The target was a DUF1902 domain-containing protein from Candidatus Kaiserbacteria.

Target sequence: MNTFEKGTVKILLYKDTESGVWYGSALEFNLTVDGDDREVVFLELSRAIKDYIVSAREIGSAALLNQEADPDLLALWYAHSENRALATPSPYTPYLAGTESIAHG

Starting nanobody binder, numbered sequentially along the chain: QVQLVESGGGLVQPGGRLRLSCAASGFTRPPASTQWYRQSPGTERELVAAIFIYSKNIDYGDSVKGRFTISRDNAKTTVYLEMNSLKPEDTATYYCSALVDLKRYWGRGTQVTVSS

Co-folded model of the target and the binder:
């Protein structure tokens, strides 16, 4: 369970296979950035995560950092991380599955 | 130049309704989060509501939950606070605040007075 000073959030960078739109999500925050350029989306996600953590701390709501992740995105995250096929097809093509730390000074 | 401008405050009777607006201009990127705070004389500033650009998360202060609603327009340039069932204890200066790239900006505030 994440605190304001400790924990991790799962990061997924993926593309809608049909539309070609790029997405970046922080899964336990239910935070999603979209755009036309993969690298821009990744940078925007990184900025959004940092701002989101600051806001959650200022609000004093740990629940904002510990939400139930979208199960389809979570499944995609694990499948990509473990180099496995999904049990059912996804409309998204994963590019990056990783984590971001919630440690701050 | 970066600005947050609140509007929509005024005098209203108990049980009344007001809609506050927070217009953001001069930002090169949309604010990651926007919050309404309020402060009455002799008290500490308190969170009223928070809304985020990249998620559907909304948070309310306990004293306003169920009565106030925060929302954002599709252009993401204006944030609203709908205040229903107003009580005398809601009397305060309401401030809009926005966080962009770890920097917090404040509006000048708008006065809400709930009185008979």
């Amino acid at each position: 369970m994440n605190t304001f000073e400790k924990g991790t959030v799962k990061i997924l960078l993926y593309k809608d296979t049909e539309s070609g739109v790029w997405y970046g999500s922080a899964l336990e925050f239910n935070l999603t950035v979209d755009g036309d350029d993969r690298e821009v989306v990744f940078l925007e996600l990184s900025r959004a995560i940092k701002d989101y953590i600051v806001s959650a701390r200022e609000i004093g709501s740990a629940a904002l950092l510990n939400q139930e992740a979208d199960p389809d995105l979570l499944a995609l995250w694990y499948a990509h991380s473990e180099n496995r096929a999904l049990a059912t097809p996804s409309p998204y093509t994963p590019y990056l599955a990783g984590t971001e730390s919630i440690a701050h000074g | 130049q970066v600005q947050l401008v609140e509007s929509g405050g005024g005098l209203v009777q108990p049980g009344g309704r007001l809609r506050l607006s927070c217009a953001a201009s001069g930002f090169t990127r949309p604010p990651a989060s926007t919050q309404w705070y309020r402060q009455s004389p002799g008290t500490e500033r308190e969170l009223v509501a928070a809304i985020f650009i990249y998620s559907k998360n909304i948070d309310y202060g306990d004293s306003v939950k169920g009565r106030f609603t925060i929302s954002r327009d599709n252009a993401k340039t204006t944030v609203y606070l709908e205040m229903n069932s107003l009580k005398p204890e809601d009397t305060a200066t309401y401030y809009c605040s926005a966080l962009v790239d770890l920097k917090r900006y404040w509006g000048r505030g708008t006065q809400v007075t709930v009185s008979s």

All structures and outcomes described here were predicted computationally, and none was measured in the laboratory.

## Round 1: S55D and L99F

Binder Ser55, in CDR2, lay against target Leu31, and Leu99, in CDR3, against target Asp51 and Val54. With S55D and L99F, the design ranked far worse than the start and could not be placed reliably on the target. A charge beside leucine or a ring too large for its site could have been responsible.

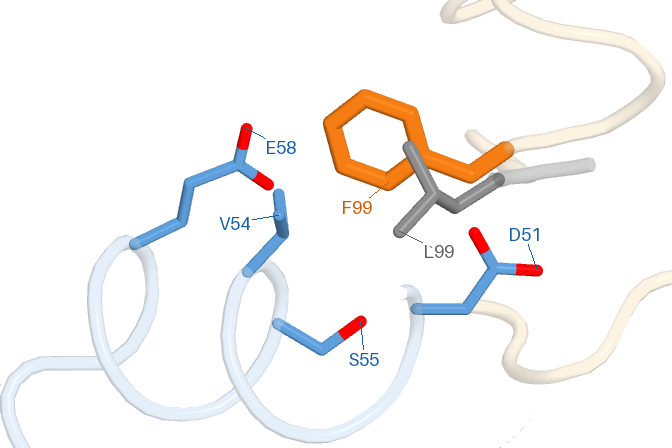
L99F laid onto the earlier pose near target Asp51, Val54, Ser55 and Glu58, with the old side chain gray, the new one orange and target residues blue. Throughout, dashed lines are the polar contacts of just the one model drawn; some don't hold up in repeat predictions, and the text doesn't count them.

## Round 2: I53A and D101S

I53A shortened a CDR2 residue with no lasting target contact. D101S replaced a CDR3 aspartate whose backbone hydrogen-bonded to target Asp51, holding like charges close together. Predicted affinity was higher, and this design became the current lead. Ala53 made no contact either, while Ser101 only grazed target Arg47 and Asp51. Relief of repulsion was a plausible explanation, although neither replacement was tried alone.

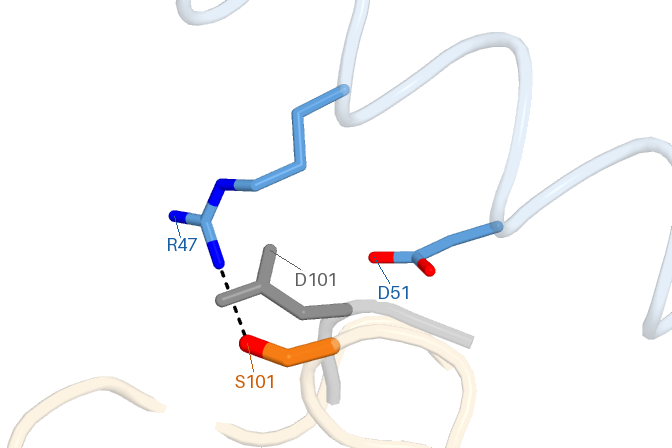
D101S beside target Arg47 and Asp51.

## Round 3: T34F and V100R

T34F in CDR1 and V100R in CDR3 enlarged binder residues that had no stable contact with the target. The pair ranked far worse than the current lead. Phe34 stayed off the interface, and Arg100 formed a salt bridge with target Glu44 but also approached the positive Arg47. Binder Ser55 lost a hydrogen bond to the target Phe29 backbone, so strain in the loops may have added to the repulsion.

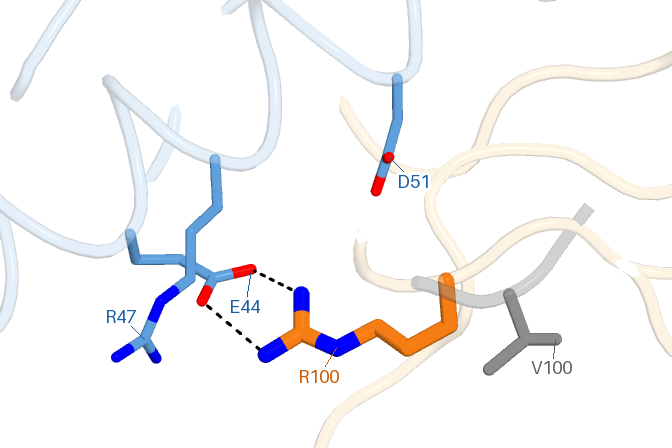
V100R with target Glu44, Arg47 and Asp51.

## Round 4: S33I and V100R

V100R was next combined with S33I, which removed a CDR1 serine that hydrogen-bonded to target Ser55. The result was lower predicted affinity. Ile33 still touched that serine but had no hydroxyl to bond with it, and Arg100 again sat near both target Glu44 and Arg47. The lost bond and the like charge may each have contributed.

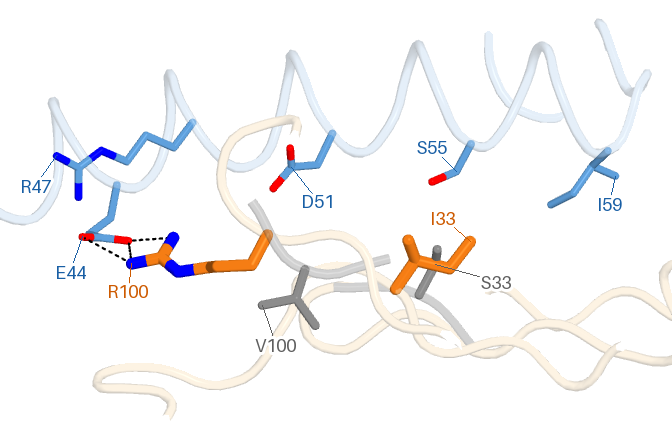
S33I and V100R with target Glu44, Arg47, Asp51, Ser55 and Ile59.

## Round 5: N57L, L99F and R104Y

N57L replaced a CDR2 asparagine that hydrogen-bonded to target Tyr52 and the Phe29 backbone. In CDR3, L99F altered the contact with target Asp51 and Val54, and R104Y the residue salt-bridged to Glu58. This variant ranked far worse, and its binding position was uncertain. Leucine could not reproduce the amide's bonds, nor tyrosine the charge pairing, which suggested a loss of polar anchors.

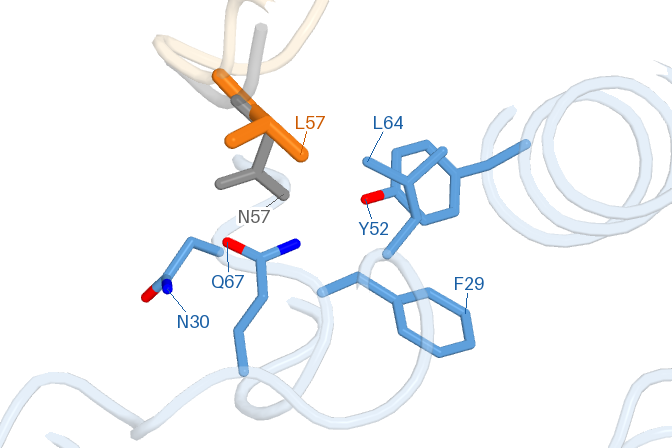
N57L with target Phe29, Asn30, Tyr52, Leu64 and Gln67.

## Round 6: L99Y and V100R

L99Y put a phenolic ring where leucine had met target Asp51 and Val54, while V100R changed its noncontacting neighbour. Predicted affinity fell below that of the current lead. Tyr99 kept target Val54 but exchanged Asp51 for Glu58, and Arg100 found no lasting partner. Together with the phenylalanine variants, this suggested that rings fitted position 99 less well than leucine.

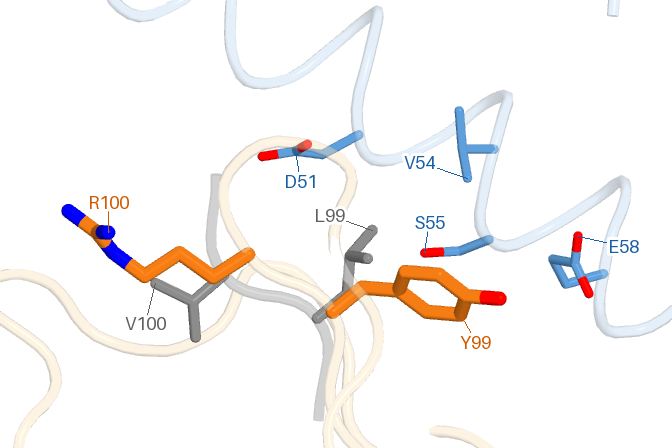
L99Y and V100R with target Asp51, Val54, Ser55 and Glu58.

## Round 7: S33I and R104K

S33I again replaced the hydrogen-bond partner of target Ser55, and R104K the arginine that lay along target Glu58 in a salt bridge. The design ranked far worse. Lys104 preserved the bridge but not the close packing, Ile33 made no hydrogen bond, and binder Gln35 and Ala50 lost touch with target Ile59. The fit along this helix had apparently loosened.

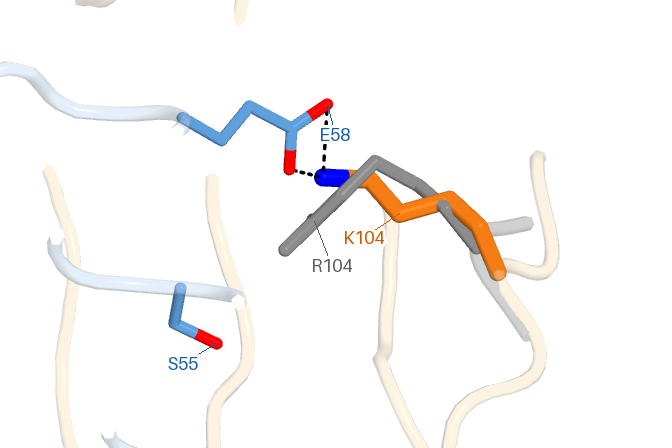
R104K with target Ser55 and Glu58.

## Round 8: P31L and V100R

P31L in CDR1 accompanied V100R, both at positions without a persistent target contact. Together they ranked worse than the current lead. Leu31 gained no partner and Arg100 merely brushed target Asp51, while binder Ser55 lost its bonds to the target Phe29 and Asn30 backbone. The new side chains' contacts did not explain that distant loss.

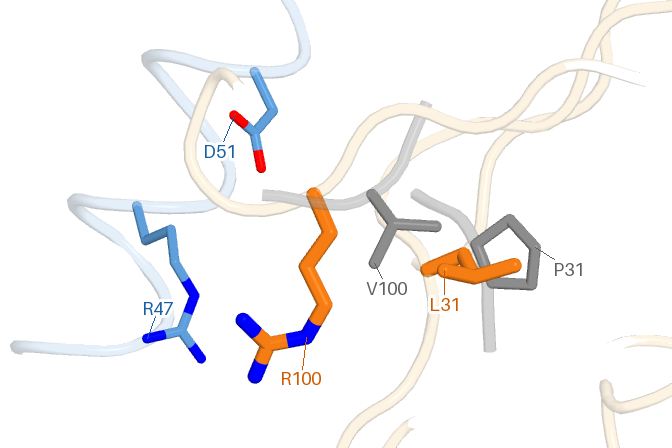
V100R and P31L with target Arg47 and Asp51.

## Round 9: R29H, F52M and Y54H

R29H replaced a CDR1 arginine that paired with target Glu44 but lay near Arg47. In CDR2, F52M removed a ring resting on target Tyr52, Ser55 and Leu64, and Y54H shrank one touching Leu31, Val33 and Ala48. Predicted affinity was much lower. His29 hydrogen-bonded to target Glu44, but Met52 lost Leu64, His54 lost Ala48, and binder Ser55 drew away from its partners. Weaker CDR2 packing was a possible cause.

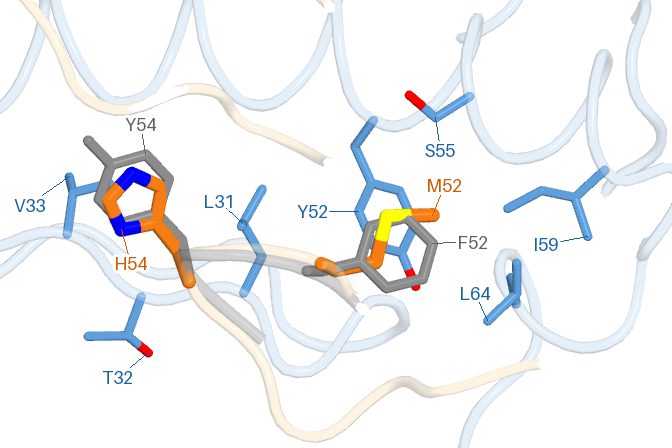
Y54H and F52M with target Leu31, Thr32, Val33, Tyr52, Ser55, Ile59 and Leu64.

## Round 10: Y54H, K56P and L102G

Y54H was repeated beside target Leu31, Val33 and Ala48, with K56P at a lysine that skimmed target Asn30. L102G removed a CDR3 side chain touching target Lys50, Asp51 and Val54. The combination ranked better and was carried forward as the current lead.

His54 lost target Ala48 but retained its backbone bond to Thr32, Pro56 settled against Asn30, and Gly102 kept only a backbone bond to Asp51. Proline may have stiffened CDR2, and glycine may have eased the CDR3 turn, but their contributions could not be separated. Evidently His54 was tolerated, which pointed toward its companions as the problem in round 9.

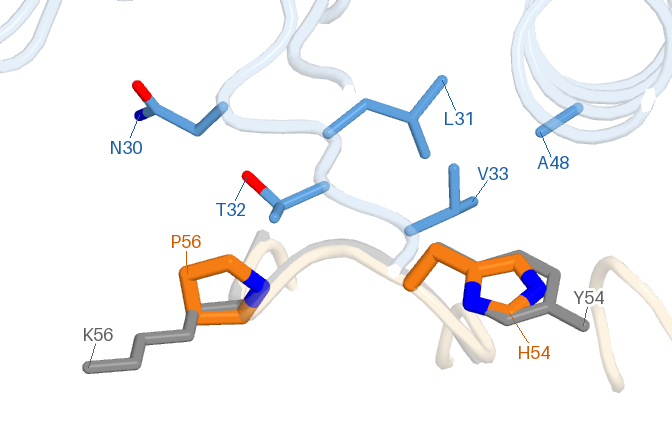
Y54H and K56P with target Asn30, Leu31, Thr32, Val33 and Ala48.

## Round 11: A32Y and G102H

A32Y enlarged a CDR1 alanine touching target Asp51, and G102H added a ring to the glycine bonded to that same aspartate. The variant ranked worse. Tyr32 hydrogen-bonded to target Glu44 and met Arg47, Ala48 and Asp51, while His102 reached Lys50. Binder Arg29 lost its packing against target Arg47, but the contacts offered no clear explanation.

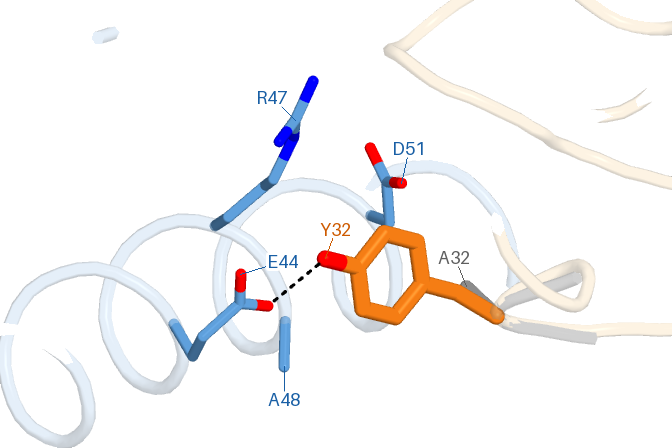
A32Y with target Glu44, Arg47, Ala48 and Asp51.

## Round 12: P56M, D59S and G102N

P56M replaced the proline against target Asn30, D59S an aspartate lightly touching target Ile59 and Ser61, and G102N the glycine bonded to Asp51. Predicted affinity dropped sharply. Ser59 stayed marginal and Asn102 kept the backbone bond, but Met56 lost target Asn30 and binder Ser55 lost its bond to Phe29. Without proline, CDR2 may have been less well seated.

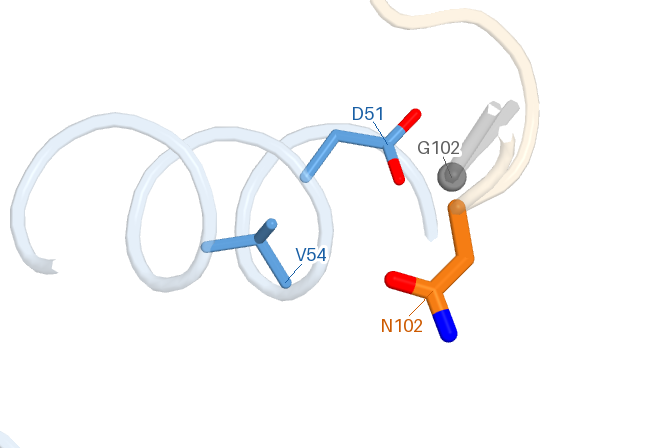
G102N with target Asp51 and Val54.

## Round 13: R29K, S55M and P56E

R29K altered the binder residue beside target Glu44 and Arg47. S55M replaced the serine bonded to the target Phe29 and Asn30 backbone, and P56E the proline against Asn30. The design ranked far worse, with no dependable model of the complex. Losing both the hydroxyl and the rigid proline may have detached CDR2.

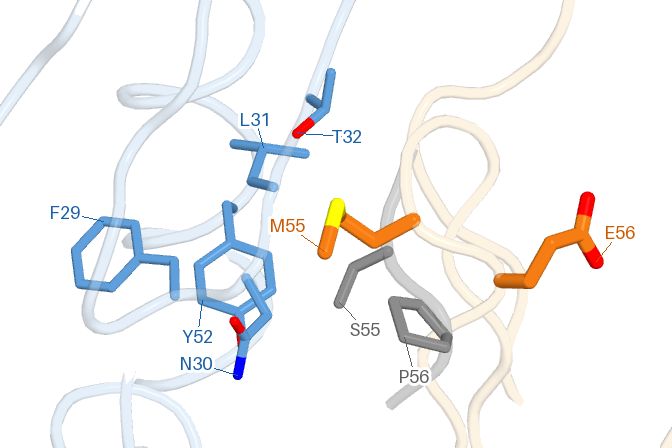
S55M and P56E with target Phe29, Asn30, Leu31, Thr32 and Tyr52.

## Round 14: A50L and H54Y

A50L enlarged a CDR2 alanine touching target Ile59, and H54Y restored tyrosine beside target Leu31 and Val33. Relative to the current lead, predicted affinity was far lower. Tyr54 regained target Ala48, and Leu50 touched Ser55 as well as Ile59. Because earlier leads had accommodated Tyr54, crowding by leucine seemed the likelier cause.

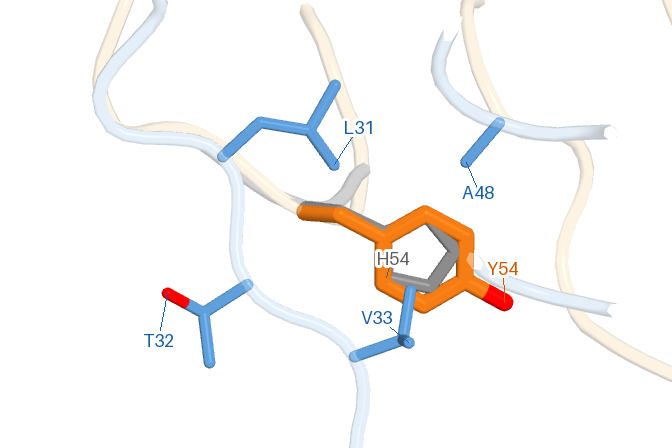
H54Y with target Leu31, Thr32, Val33 and Ala48.

## Round 15: F52Y and N57S

F52Y added a hydroxyl to the ring against target Tyr52, Ser55 and Leu64, while N57S shortened the residue bonded to target Tyr52 and the Phe29 backbone. These replacements ranked far worse. The ring kept its neighbours, and Ser57 bonded to target Tyr52 and Gln67 but not Phe29. That missing bond, or a poorly accommodated hydroxyl on the ring, could have been costly.

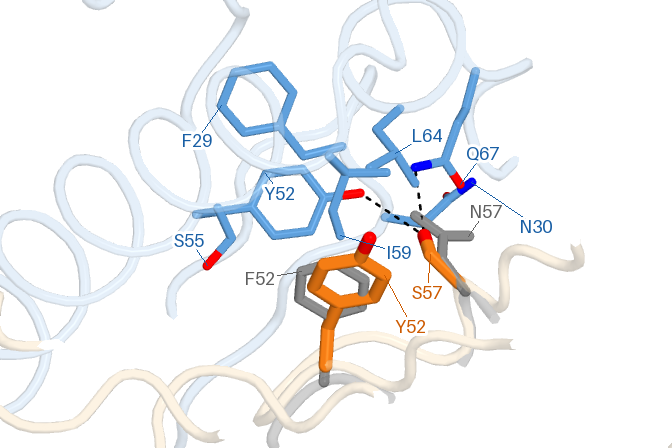
F52Y and N57S with target Phe29, Asn30, Tyr52, Ser55, Ile59, Leu64 and Gln67.

## Round 16: Q35G and G102F

Q35G removed a CDR1 side chain in slight contact with target Ser55 and Ile59, and G102F enlarged the glycine bonded to target Asp51. Predicted affinity was much lower, and the binder's placement was unreliable. Glycine may have weakened the binder's sheet, or phenylalanine may have strained CDR3.

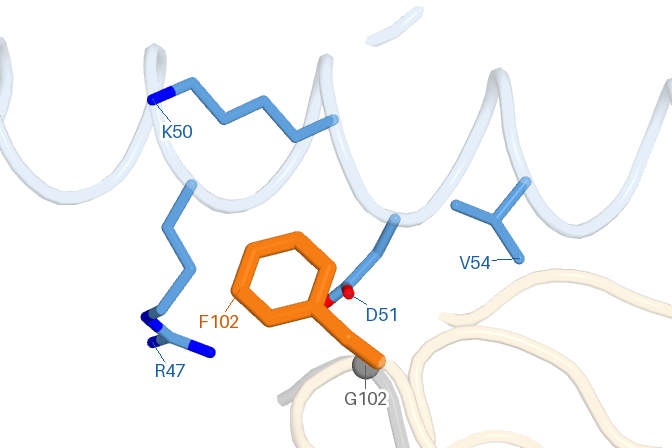
G102F with target Arg47, Lys50, Asp51 and Val54.

## Round 17: Q35F, S55N and S101H

Q35F and S101H enlarged residues that grazed the target helix, the former at Ser55 and Ile59 and the latter at Asp51. S55N replaced the serine bonded to the target Phe29 and Asn30 backbone. The variant ranked far worse. Phe35 and His101 made fuller helix contacts, but Asn55 retained only the Phe29 bond, and Pro56 left target Asn30. As with aspartate and methionine, a larger residue at binder position 55 may have disturbed the fit.

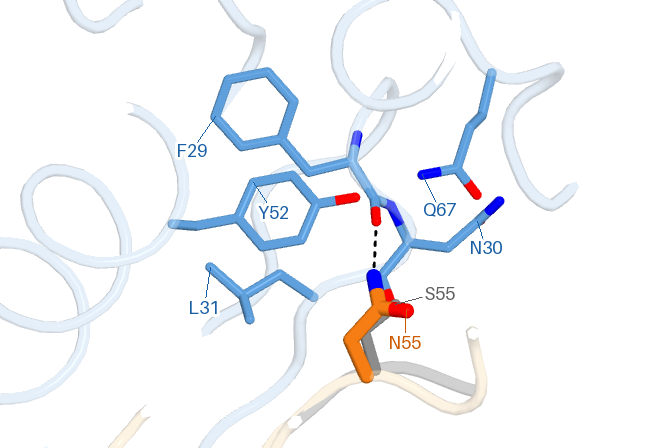
S55N with target Phe29, Asn30, Leu31, Tyr52 and Gln67.

## Round 18: R29E and A32F

R29E reversed the charge of the binder residue that paired with target Glu44 while lying against Arg47, and A32F enlarged the alanine touching target Asp51. Predicted affinity rose, making this the current lead.

Glu29 formed a salt bridge with target Arg47, turning a repulsion into an attraction. Phe32 nestled among target Leu31, Ala48, Asp51 and Tyr52, a more hydrophobic site than tyrosine had reached in round 11, and binder Asn57 gained a hydrogen bond to target Asn30. Charge matching and fuller packing may both have helped.

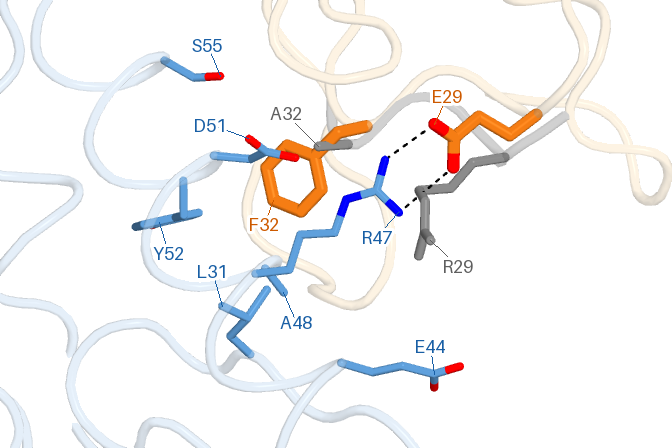
A32F and R29E with target Leu31, Glu44, Arg47, Ala48, Asp51, Tyr52 and Ser55.

## What the predictions favored

The best design carried R29E, A32F, I53A, Y54H, K56P, D101S and L102G. It ranked far better than the start, and its interface was predicted with confidence.

Final sequence: QVQLVESGGGLVQPGGRLRLSCAASGFTEPPFSTQWYRQSPGTERELVAAIFAHSPNIDYGDSVKGRFTISRDNAKTTVYLEMNSLKPEDTATYYCSALVSGKRYWGRGTQVTVSS

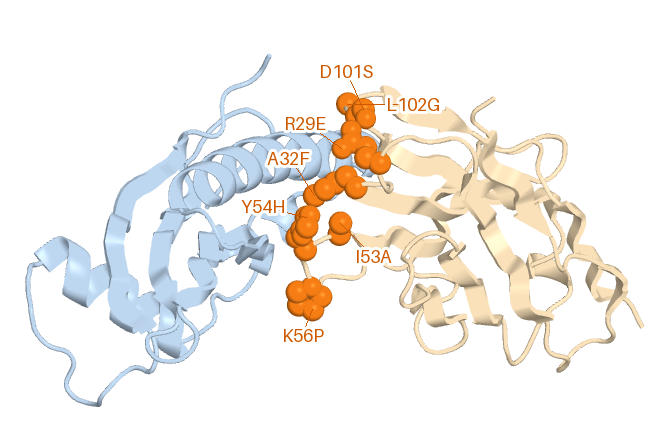
The whole final complex, with the target pale blue, the binder pale orange and side chains differing from the start as orange spheres.

Along the target segment from Phe29 to Val33, the predictions favored a closely fitted CDR2, with a backbone bond from position 54, a small hydroxyl at 55, proline at 56 and an amide at 57. On the helical surface they favored binder phenylalanines at 32 and 52, a compact Ala50 against target Ile59, Leu99 against Val54, and Ser33 bonded to target Ser55. Charges were best matched locally, with binder Glu29 facing target Arg47, Arg104 facing Glu58, and small neutral residues at 101 and 102 beside Asp51.

The models argued against like charges near target Arg47 or Asp51, arginine at binder position 100, rings at 99, added bulk at 50, 55 or 102, and removal of the polar anchors. Because replacements were always made in groups, these preferences remained inferences, and additional contacts did not by themselves bring higher predicted affinity.